# Nanobody swaps against a family I36 peptidase inhibitor

The target is a peptidase inhibitor of family I36 from Stackebrandtia albiflava.

Target sequence: MNTIRITRAAAVAAAVAAVTLSSPATAQAAPTEQLPPGVIALNDGEPCPDRTFCLYRDYSWQGPAFGIAEGYDVNLNHFDMGDTVSSWYNRTEMTAVITDVETMNYVILDPGMWMEESVVTNDTADWVTWRP

Starting nanobody, numbered sequentially rather than by an antibody scheme: QVQLQESGGGLVQPGGSLRLSCAASGSISDVIAIGWYRQAPGKQRELVAAIIGEYVEYYADSVKGRFTISRDNAKNTVYLQMNSLKPEDTAVYYCTAKFAGADGPYWGQGTQVTVSS

Computed backbone of the complex, before any changes:
Amino acid sequence: MNTIRITRAAAVAAAVAAVTLSSPATAQAAPTEQLPPGVIALNDGEPCPDRTFCLYRDYSWQGPAFGIAEGYDVNLNHFDMGDTVSSWYNRTEMTAVITDVETMNYVILDPGMWMEESVVTNDTADWVTWRP
Amino acid sequence: QVQLQESGGGLVQPGGSLRLSCAASGSISDVIAIGWYRQAPGKQRELVAAIIGEYVEYYADSVKGRFTISRDNAKNTVYLQMNSLKPEDTAVYYCTAKFAGADGPYWGQGTQVTVSS
């Protein structure tokens, strides 16, 4: 008896994606448990999503990247950016403030603003905070 | 334009407590950062504790667990509760506030804290 009843499968799961030669590329982002609340990992050079403050290691929005949701205060020393951030893009509706704790020196990025400045995150840029 | 006035310093025995206050002559609700530095004789001034933005609290390693910063925006006042005081906490304590667009931070005149038998 070979009656097969498919009661729930209306999906086109029969599309066999071509299995390319998948060498194990281990360029996976860090585990989510290492990321502070409000922080997401972006793919290398991924365009900055809407309502996100994006930090890229390399200039011109290239390289390893993270996004910060507006209103989340984030310690930049609590996750691995690879030592520097070189391009920044505030696609949120809030003003992002980047502060060096020990000197109280700061940079402000208003909504929609961007900059290409190389900053060492473990030394001179410690916190992202927000102003309306 | 904003004036900062510290109070609450004094002489205290080791293990004692003091509460410092910093009254601002204007609103502190939108400071970039506000907090406390201290300077002991012959040493460079060091940051002790600060509130960064609205909610982030910073503490120097030497005071974590003993000192607590807080603020009351309705009173334009920042507090430093200092517990389990040690002789090495002896210093002049300065209130400071940094506002967006200002050329430099505002400073109070300082209040002396002396921890001694």

All structures and outcomes described here are computed predictions, and none has been measured experimentally.

## Trial 1

The binder swap is Gly53 to Ile in CDR2, where the glycine grazes target Thr129. The modelled interface deteriorates sharply, so the starting design remains the parent sequence. The variant cannot be placed reliably on the target. A branched side chain may not fit here, or the loop may need the backbone freedom of glycine.

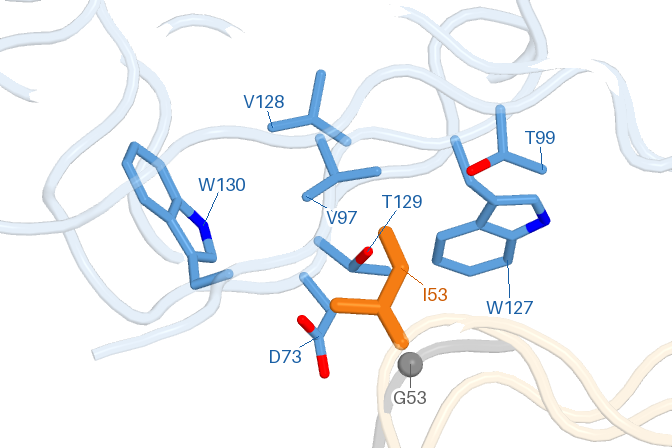
Gly53 to Ile, overlaid on the parent's pose, with the old residue in gray, the new in orange and target residues, including Trp127 and Thr129, in blue. The close-ups each come from a single predicted structure, whose polar contacts are dashed; some don't hold up in repeat predictions, and the text doesn't count them.

## Trial 2

Ala100 to Trp enlarges a CDR3 residue in light contact with target Tyr106, Ile108 and Arg131. The modelled interface deteriorates, and the swap is dropped. No dependable binding position emerges, possibly because the indole ring is too large for this patch.

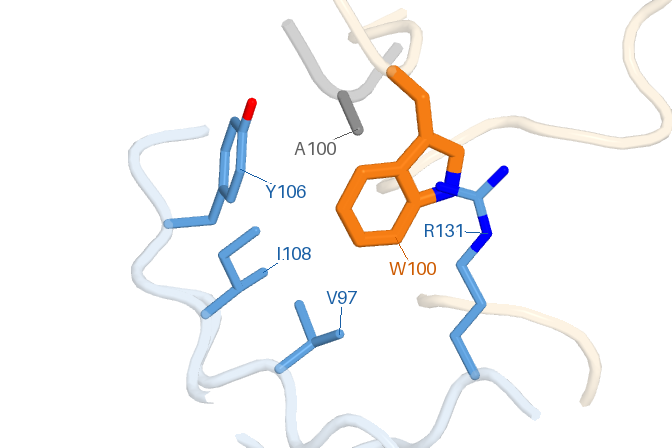
Ala100 to Trp beside target Val97, Tyr106, Ile108 and Arg131.

## Trial 3

In CDR2, Tyr55 to Gln replaces a ring that only brushes target Asp73. The modelled interface deteriorates, and tyrosine stays. Gln55 does form a hydrogen bond to Asp73, so the contacts alone do not explain the loss. Such a bond may gain little over those both groups make with water.

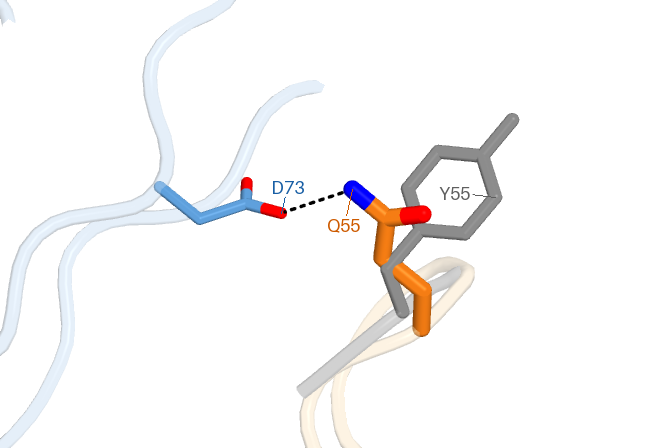
Tyr55 to Gln next to target Asp73.

## Trial 4

Tyr58 to Gln alters a CDR2 residue that rests against target Val101. The swap is rejected as the modelled interface deteriorates. Placement of the binder becomes uncertain, suggesting that a flexible amide covers the hydrophobic valine less well than an aromatic ring.

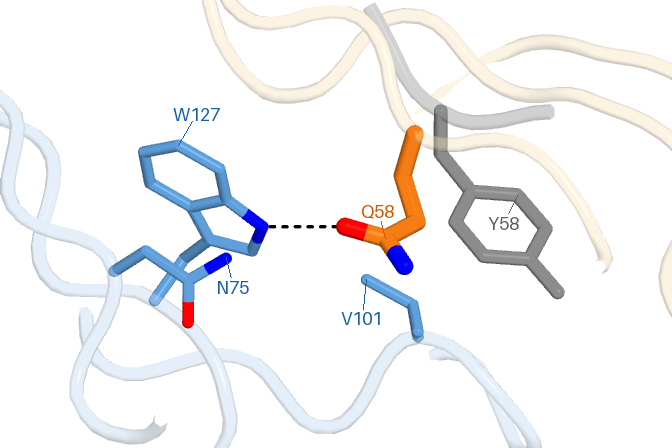
Tyr58 to Gln with target Asn75, Val101 and Trp127.

## Trial 5

Phe99 to His changes a CDR3 residue in marginal contact with target Tyr106. The modelled interface deteriorates, leaving the parent sequence in place. His99 keeps the same faint contact, so the cause may lie within the binder, where a smaller, more polar ring could support the loop less well.

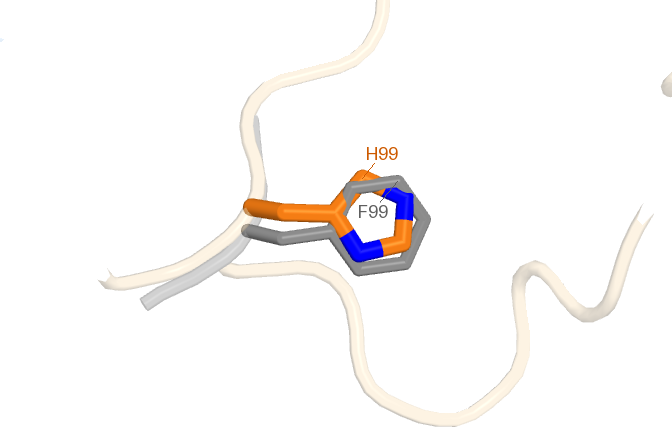
Phe99 to His, with no target residue near enough to draw.

## Trial 6

Phe99 to Val replaces the same binder ring, which skims target Tyr106, with a short branched side chain. Again the modelled interface deteriorates, and phenylalanine is retained. The contact is unchanged and offers no explanation, but hydrophobic character alone appears insufficient here.

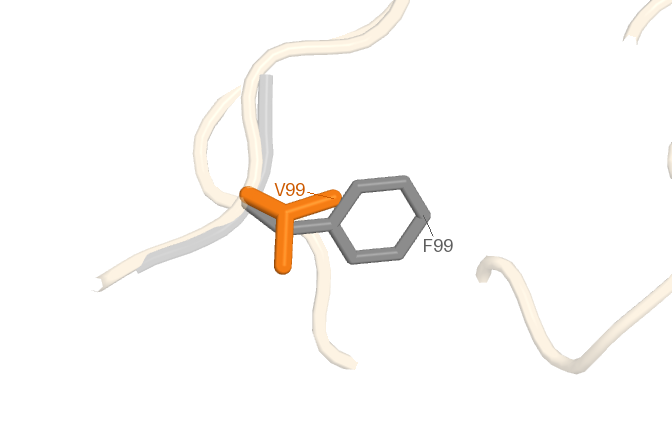
Phe99 to Val, with the parent overlaid on the new pose and no target residue in drawing range.

## Trial 7

In CDR1, Ala33 to Val adds two methyl groups to a residue lying against target Met104. The modelled interface improves, and this variant becomes the parent sequence. Val33 still meets Met104. Elsewhere, binder Pro105 now reaches that methionine, framework Leu47 contacts target Glu102, and binder Asp30 gains a backbone hydrogen bond to target Arg131. The modest extra bulk probably fills space beside the methionine and settles the binder more closely.

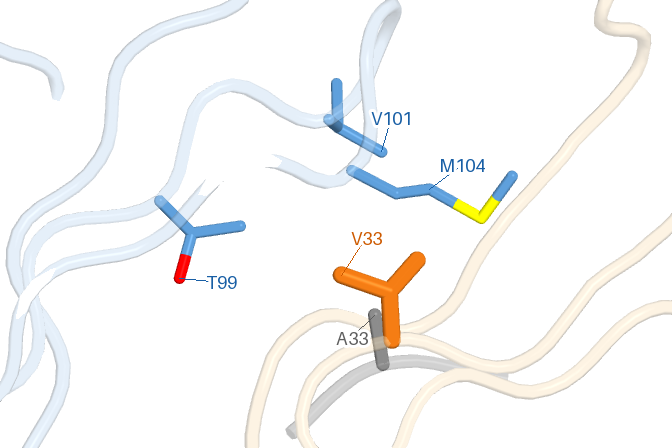
Ala33 to Val among target Thr99, Val101 and Met104.

## Trial 8

Ile52 to Thr changes a CDR2 side chain nestled against target Thr99, Val101 and Trp127. The modelled interface deteriorates severely, and the swap is discarded. The binder has no well-defined placement. Threonine is also branched but is shorter and polar, so it likely leaves this largely hydrophobic patch poorly covered.

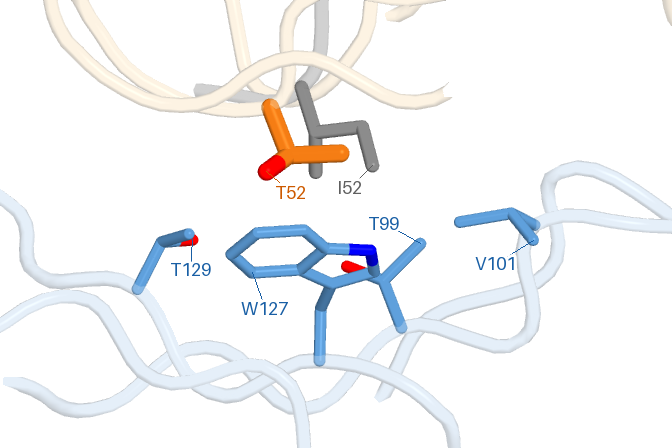
Ile52 to Thr facing target Thr99, Val101, Trp127 and Thr129.

## Trial 9

Phe99 to Tyr adds a hydroxyl to the CDR3 residue that brushes target Tyr106. The modelled interface is essentially unchanged, and the parent sequence stands. Tyr99 makes the same slight contact. Alongside the histidine and valine results, this suggests that a six-membered aromatic ring suits the position.

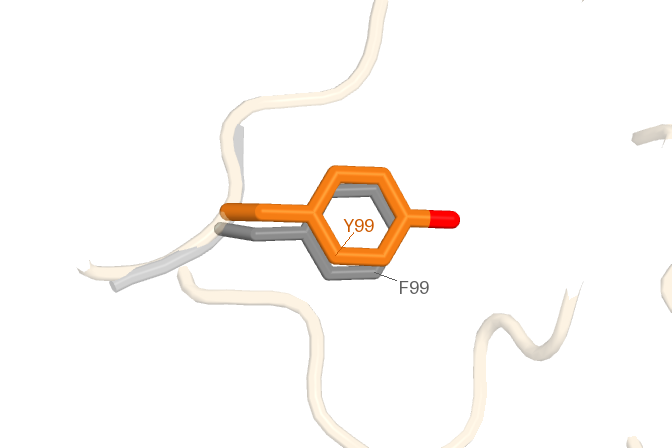
Phe99 to Tyr, with no target residue close enough to show.

## Trial 10

Ala100 to Thr modifies the CDR3 position grazing target Tyr106, Ile108 and Arg131. The modelled interface holds about level, so alanine stays. Thr100 touches the same residues just as lightly, and is apparently small enough to fit without adding anything useful.

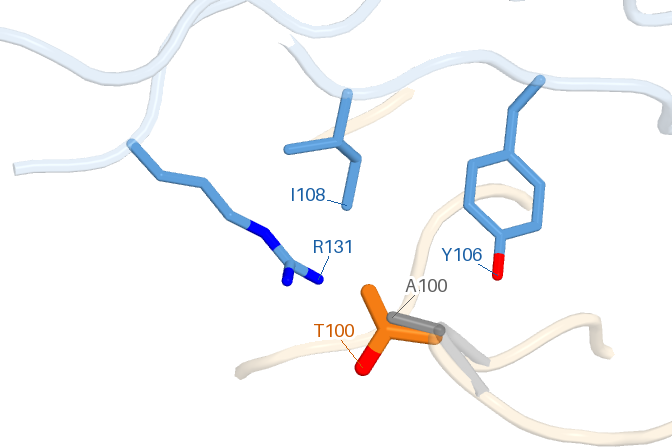
Ala100 to Thr near target Tyr106, Ile108 and Arg131.

## Trial 11

The binder receives Asp30 to Ile in CDR1, Tyr58 to Arg in CDR2 and Pro105 to Tyr in CDR3. In the parent sequence, Asp30 has a backbone hydrogen bond to target Arg131, Tyr58 covers target Val101 and hydrogen-bonds to target Glu102, and Pro105 leans on target Met104.

The modelled interface deteriorates greatly, and all three swaps are dropped. No reliable arrangement of the complex is found. Losing the Tyr58 ring plausibly contributes, as in trial 4, but the effects cannot be separated.

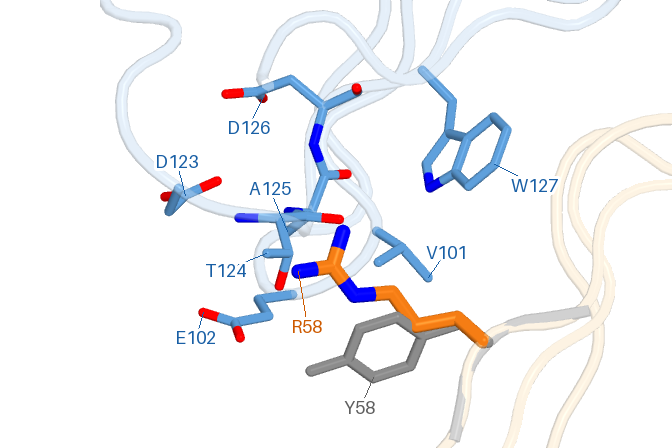
Tyr58 to Arg, overlaid on the parent's pose, with target residues including Val101, Glu102, Ala125 and Trp127.

## Trial 12

Val56 to Pro and Glu57 to Thr in CDR2 accompany Lys98 to Arg in CDR3. Val56 sits against target Asp73, Trp127 and Thr129, Glu57 has no persistent target contact, and Lys98 lies along target Met104 and Tyr106.

The modelled interface improves, and all three swaps enter the parent sequence. Pro56 keeps the valine's partners, and Thr57 still makes no lasting contact. Arg98 keeps the lysine's partners and adds a hydrogen bond to the backbone of target Met104. Binder Ile32 regains a contact with target Val97 seen in the starting design, and binder Val33 reaches target Thr99. Arginine's longer reach and proline's stiffening of the loop could both help, although no swap is tested alone.

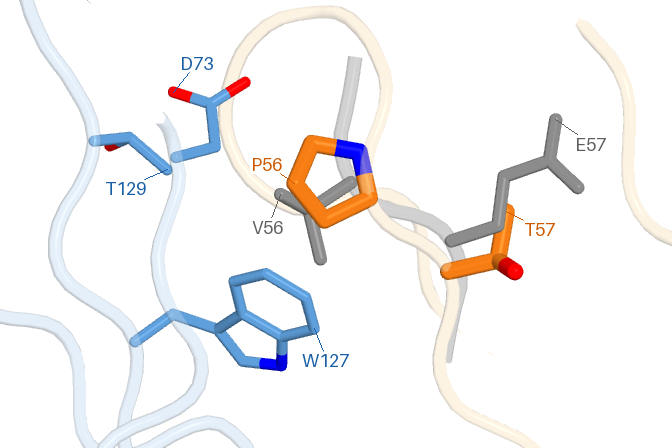
Val56 to Pro and Glu57 to Thr with target Asp73, Trp127 and Thr129.

## Trial 13

This trial combines Val33 to Leu in CDR1, Gly53 to Asp in CDR2 and Gly101 to Asp in CDR3. Val33 contacts target Thr99 and Met104, Gly53 skims target Thr129, and Gly101 makes a backbone hydrogen bond to target Tyr106.

The modelled interface deteriorates sharply, and the parent sequence is kept. Asp53 presses against target Thr129, hydrogen-bonds to it and forms a salt bridge with target Arg131. However, Asp101 loses the bond to target Tyr106, and Leu33 trades target Thr99 for Val101 while keeping Met104. Binder Ile32 loses target Val97, and target Glu102 loses its contact with binder Leu47 and its hydrogen bond to binder Tyr58. These scattered losses suggest a shift in fit that the new polar contacts cannot offset, with no single swap clearly responsible.

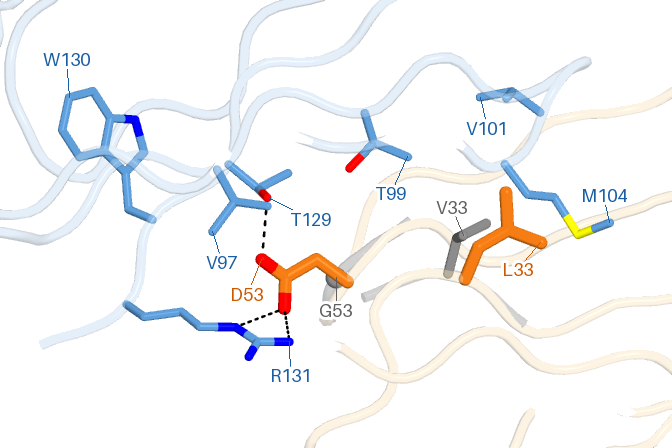
Val33 to Leu and Gly53 to Asp with target residues including Thr99, Val101, Met104, Thr129 and Arg131.

## Trial 14

Ser29 to Leu and Ile32 to Val in CDR1 are joined by Ala100 to Phe in CDR3. Ser29 has no consistent target contact, Ile32 rests on target Val97 and Tyr106, and Ala100 lightly meets target Tyr106, Ile108 and Arg131.

Little changes in the quality of the modelled interface, and none of the swaps is carried forward. Leu29 remains unengaged, while Val32 contacts target Thr99 and Tyr106. Phe100 lies firmly against target Val97, Tyr106, Ile108 and Arg131. Its added contact may be offset by the other swaps, or each may be nearly neutral.

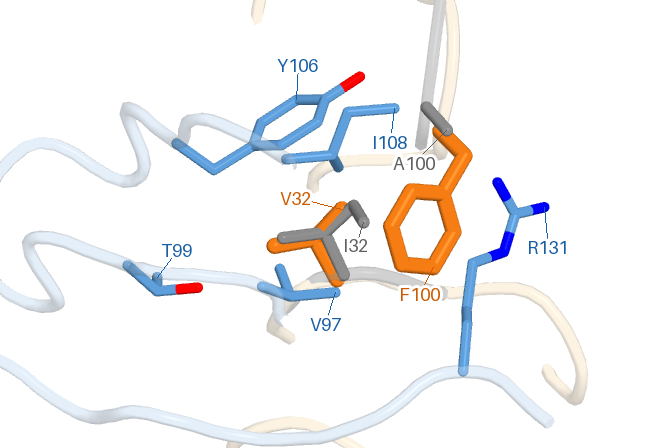
Ile32 to Val and Ala100 to Phe beside target Val97, Thr99, Tyr106, Ile108 and Arg131.

## Trial 15

The swaps are Asp30 to Asn in CDR1, with Ala97 to Pro and Asp103 to Thr in CDR3. Asp30 now only grazes target Arg131, Ala97 brushes target Met104, and Asp103 has no stable target partner.

The modelled interface deteriorates heavily, so the set is rejected. The variant's position on the target is unresolved. Proline lacks a backbone amide hydrogen and could distort the base of CDR3, though removing two negative charges may also matter.

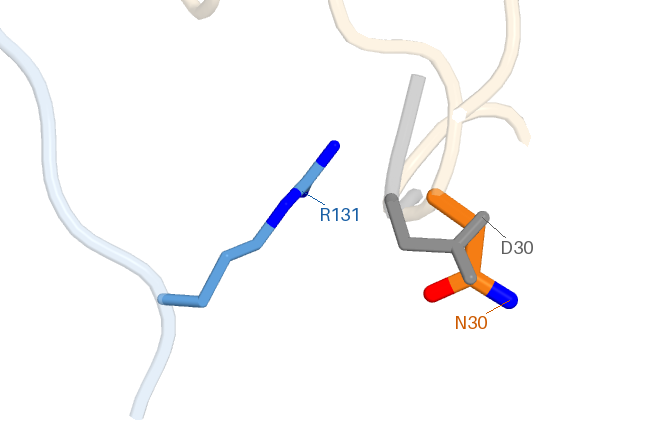
Asp30 to Asn near target Arg131.

## Trial 16

Phe99 to Tyr recurs in the current parent sequence, where binder Phe99 still has only glancing contact with target Tyr106. The modelled interface stays much the same, and phenylalanine is kept. Tyr99 makes the same contact, so the hydroxyl again seems to add nothing.

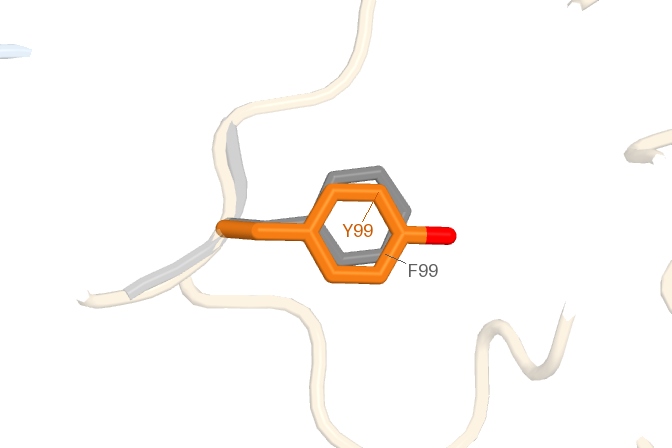
Phe99 to Tyr, with no target residue within drawing distance.

## Final design and what the target favors

The best design carries Ala33 to Val, Val56 to Pro, Glu57 to Thr and Lys98 to Arg. Its modelled interface improves greatly on that of the starting design and is predicted with confidence.

Final sequence: QVQLQESGGGLVQPGGSLRLSCAASGSISDVIVIGWYRQAPGKQRELVAAIIGEYPTYYADSVKGRFTISRDNAKNTVYLQMNSLKPEDTAVYYCTARFAGADGPYWGQGTQVTVSS

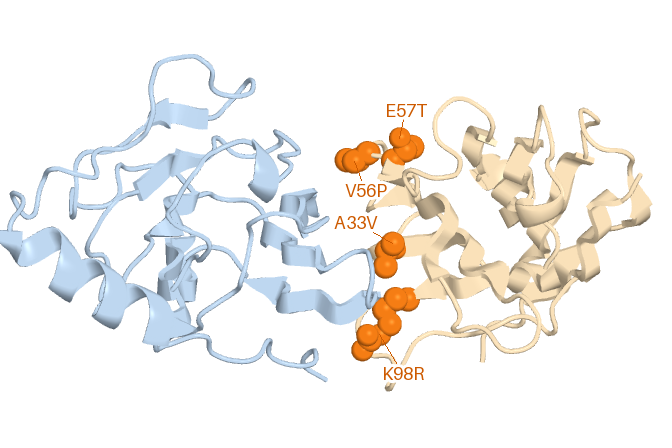
The final complex, with the target in pale blue, the binder in pale orange and side chains that differ from the start as orange spheres.

The predictions favor close, mostly hydrophobic coverage of the target's strands. Target Met104 is surrounded by binder Val33, Tyr37, Thr96, Arg98 and Pro105, with valine preferred over alanine at position 33. Target Val101 is covered by binder Leu47, Ile52 and Tyr58. Binder Ile52 and Pro56 meet target Trp127, while binder Ile32 spans target Val97 and Tyr106.

Hydrogen bonds complete the modelled fit, linking binder Tyr37 and Tyr58 to target Glu102, binder Arg98 to the target Met104 backbone, and binder Gly101 to target Tyr106. Pro56, Thr57 and Arg98 are supported only as a set. Binder position 99 favors phenylalanine or tyrosine despite little direct contact. Position 100 accepts alanine, threonine or, in one combination, phenylalanine.

In the binder, the predictions disfavor threonine at 52, isoleucine at 53, glutamine at 55 or 58, histidine or valine at 99, and tryptophan at 100. Leucine at 33, proline at 97 and aspartate at 101 merit caution, though each appears only alongside other swaps. Overall, the predictions favor new polar contacts when the existing hydrophobic fit and backbone hydrogen bonds are preserved.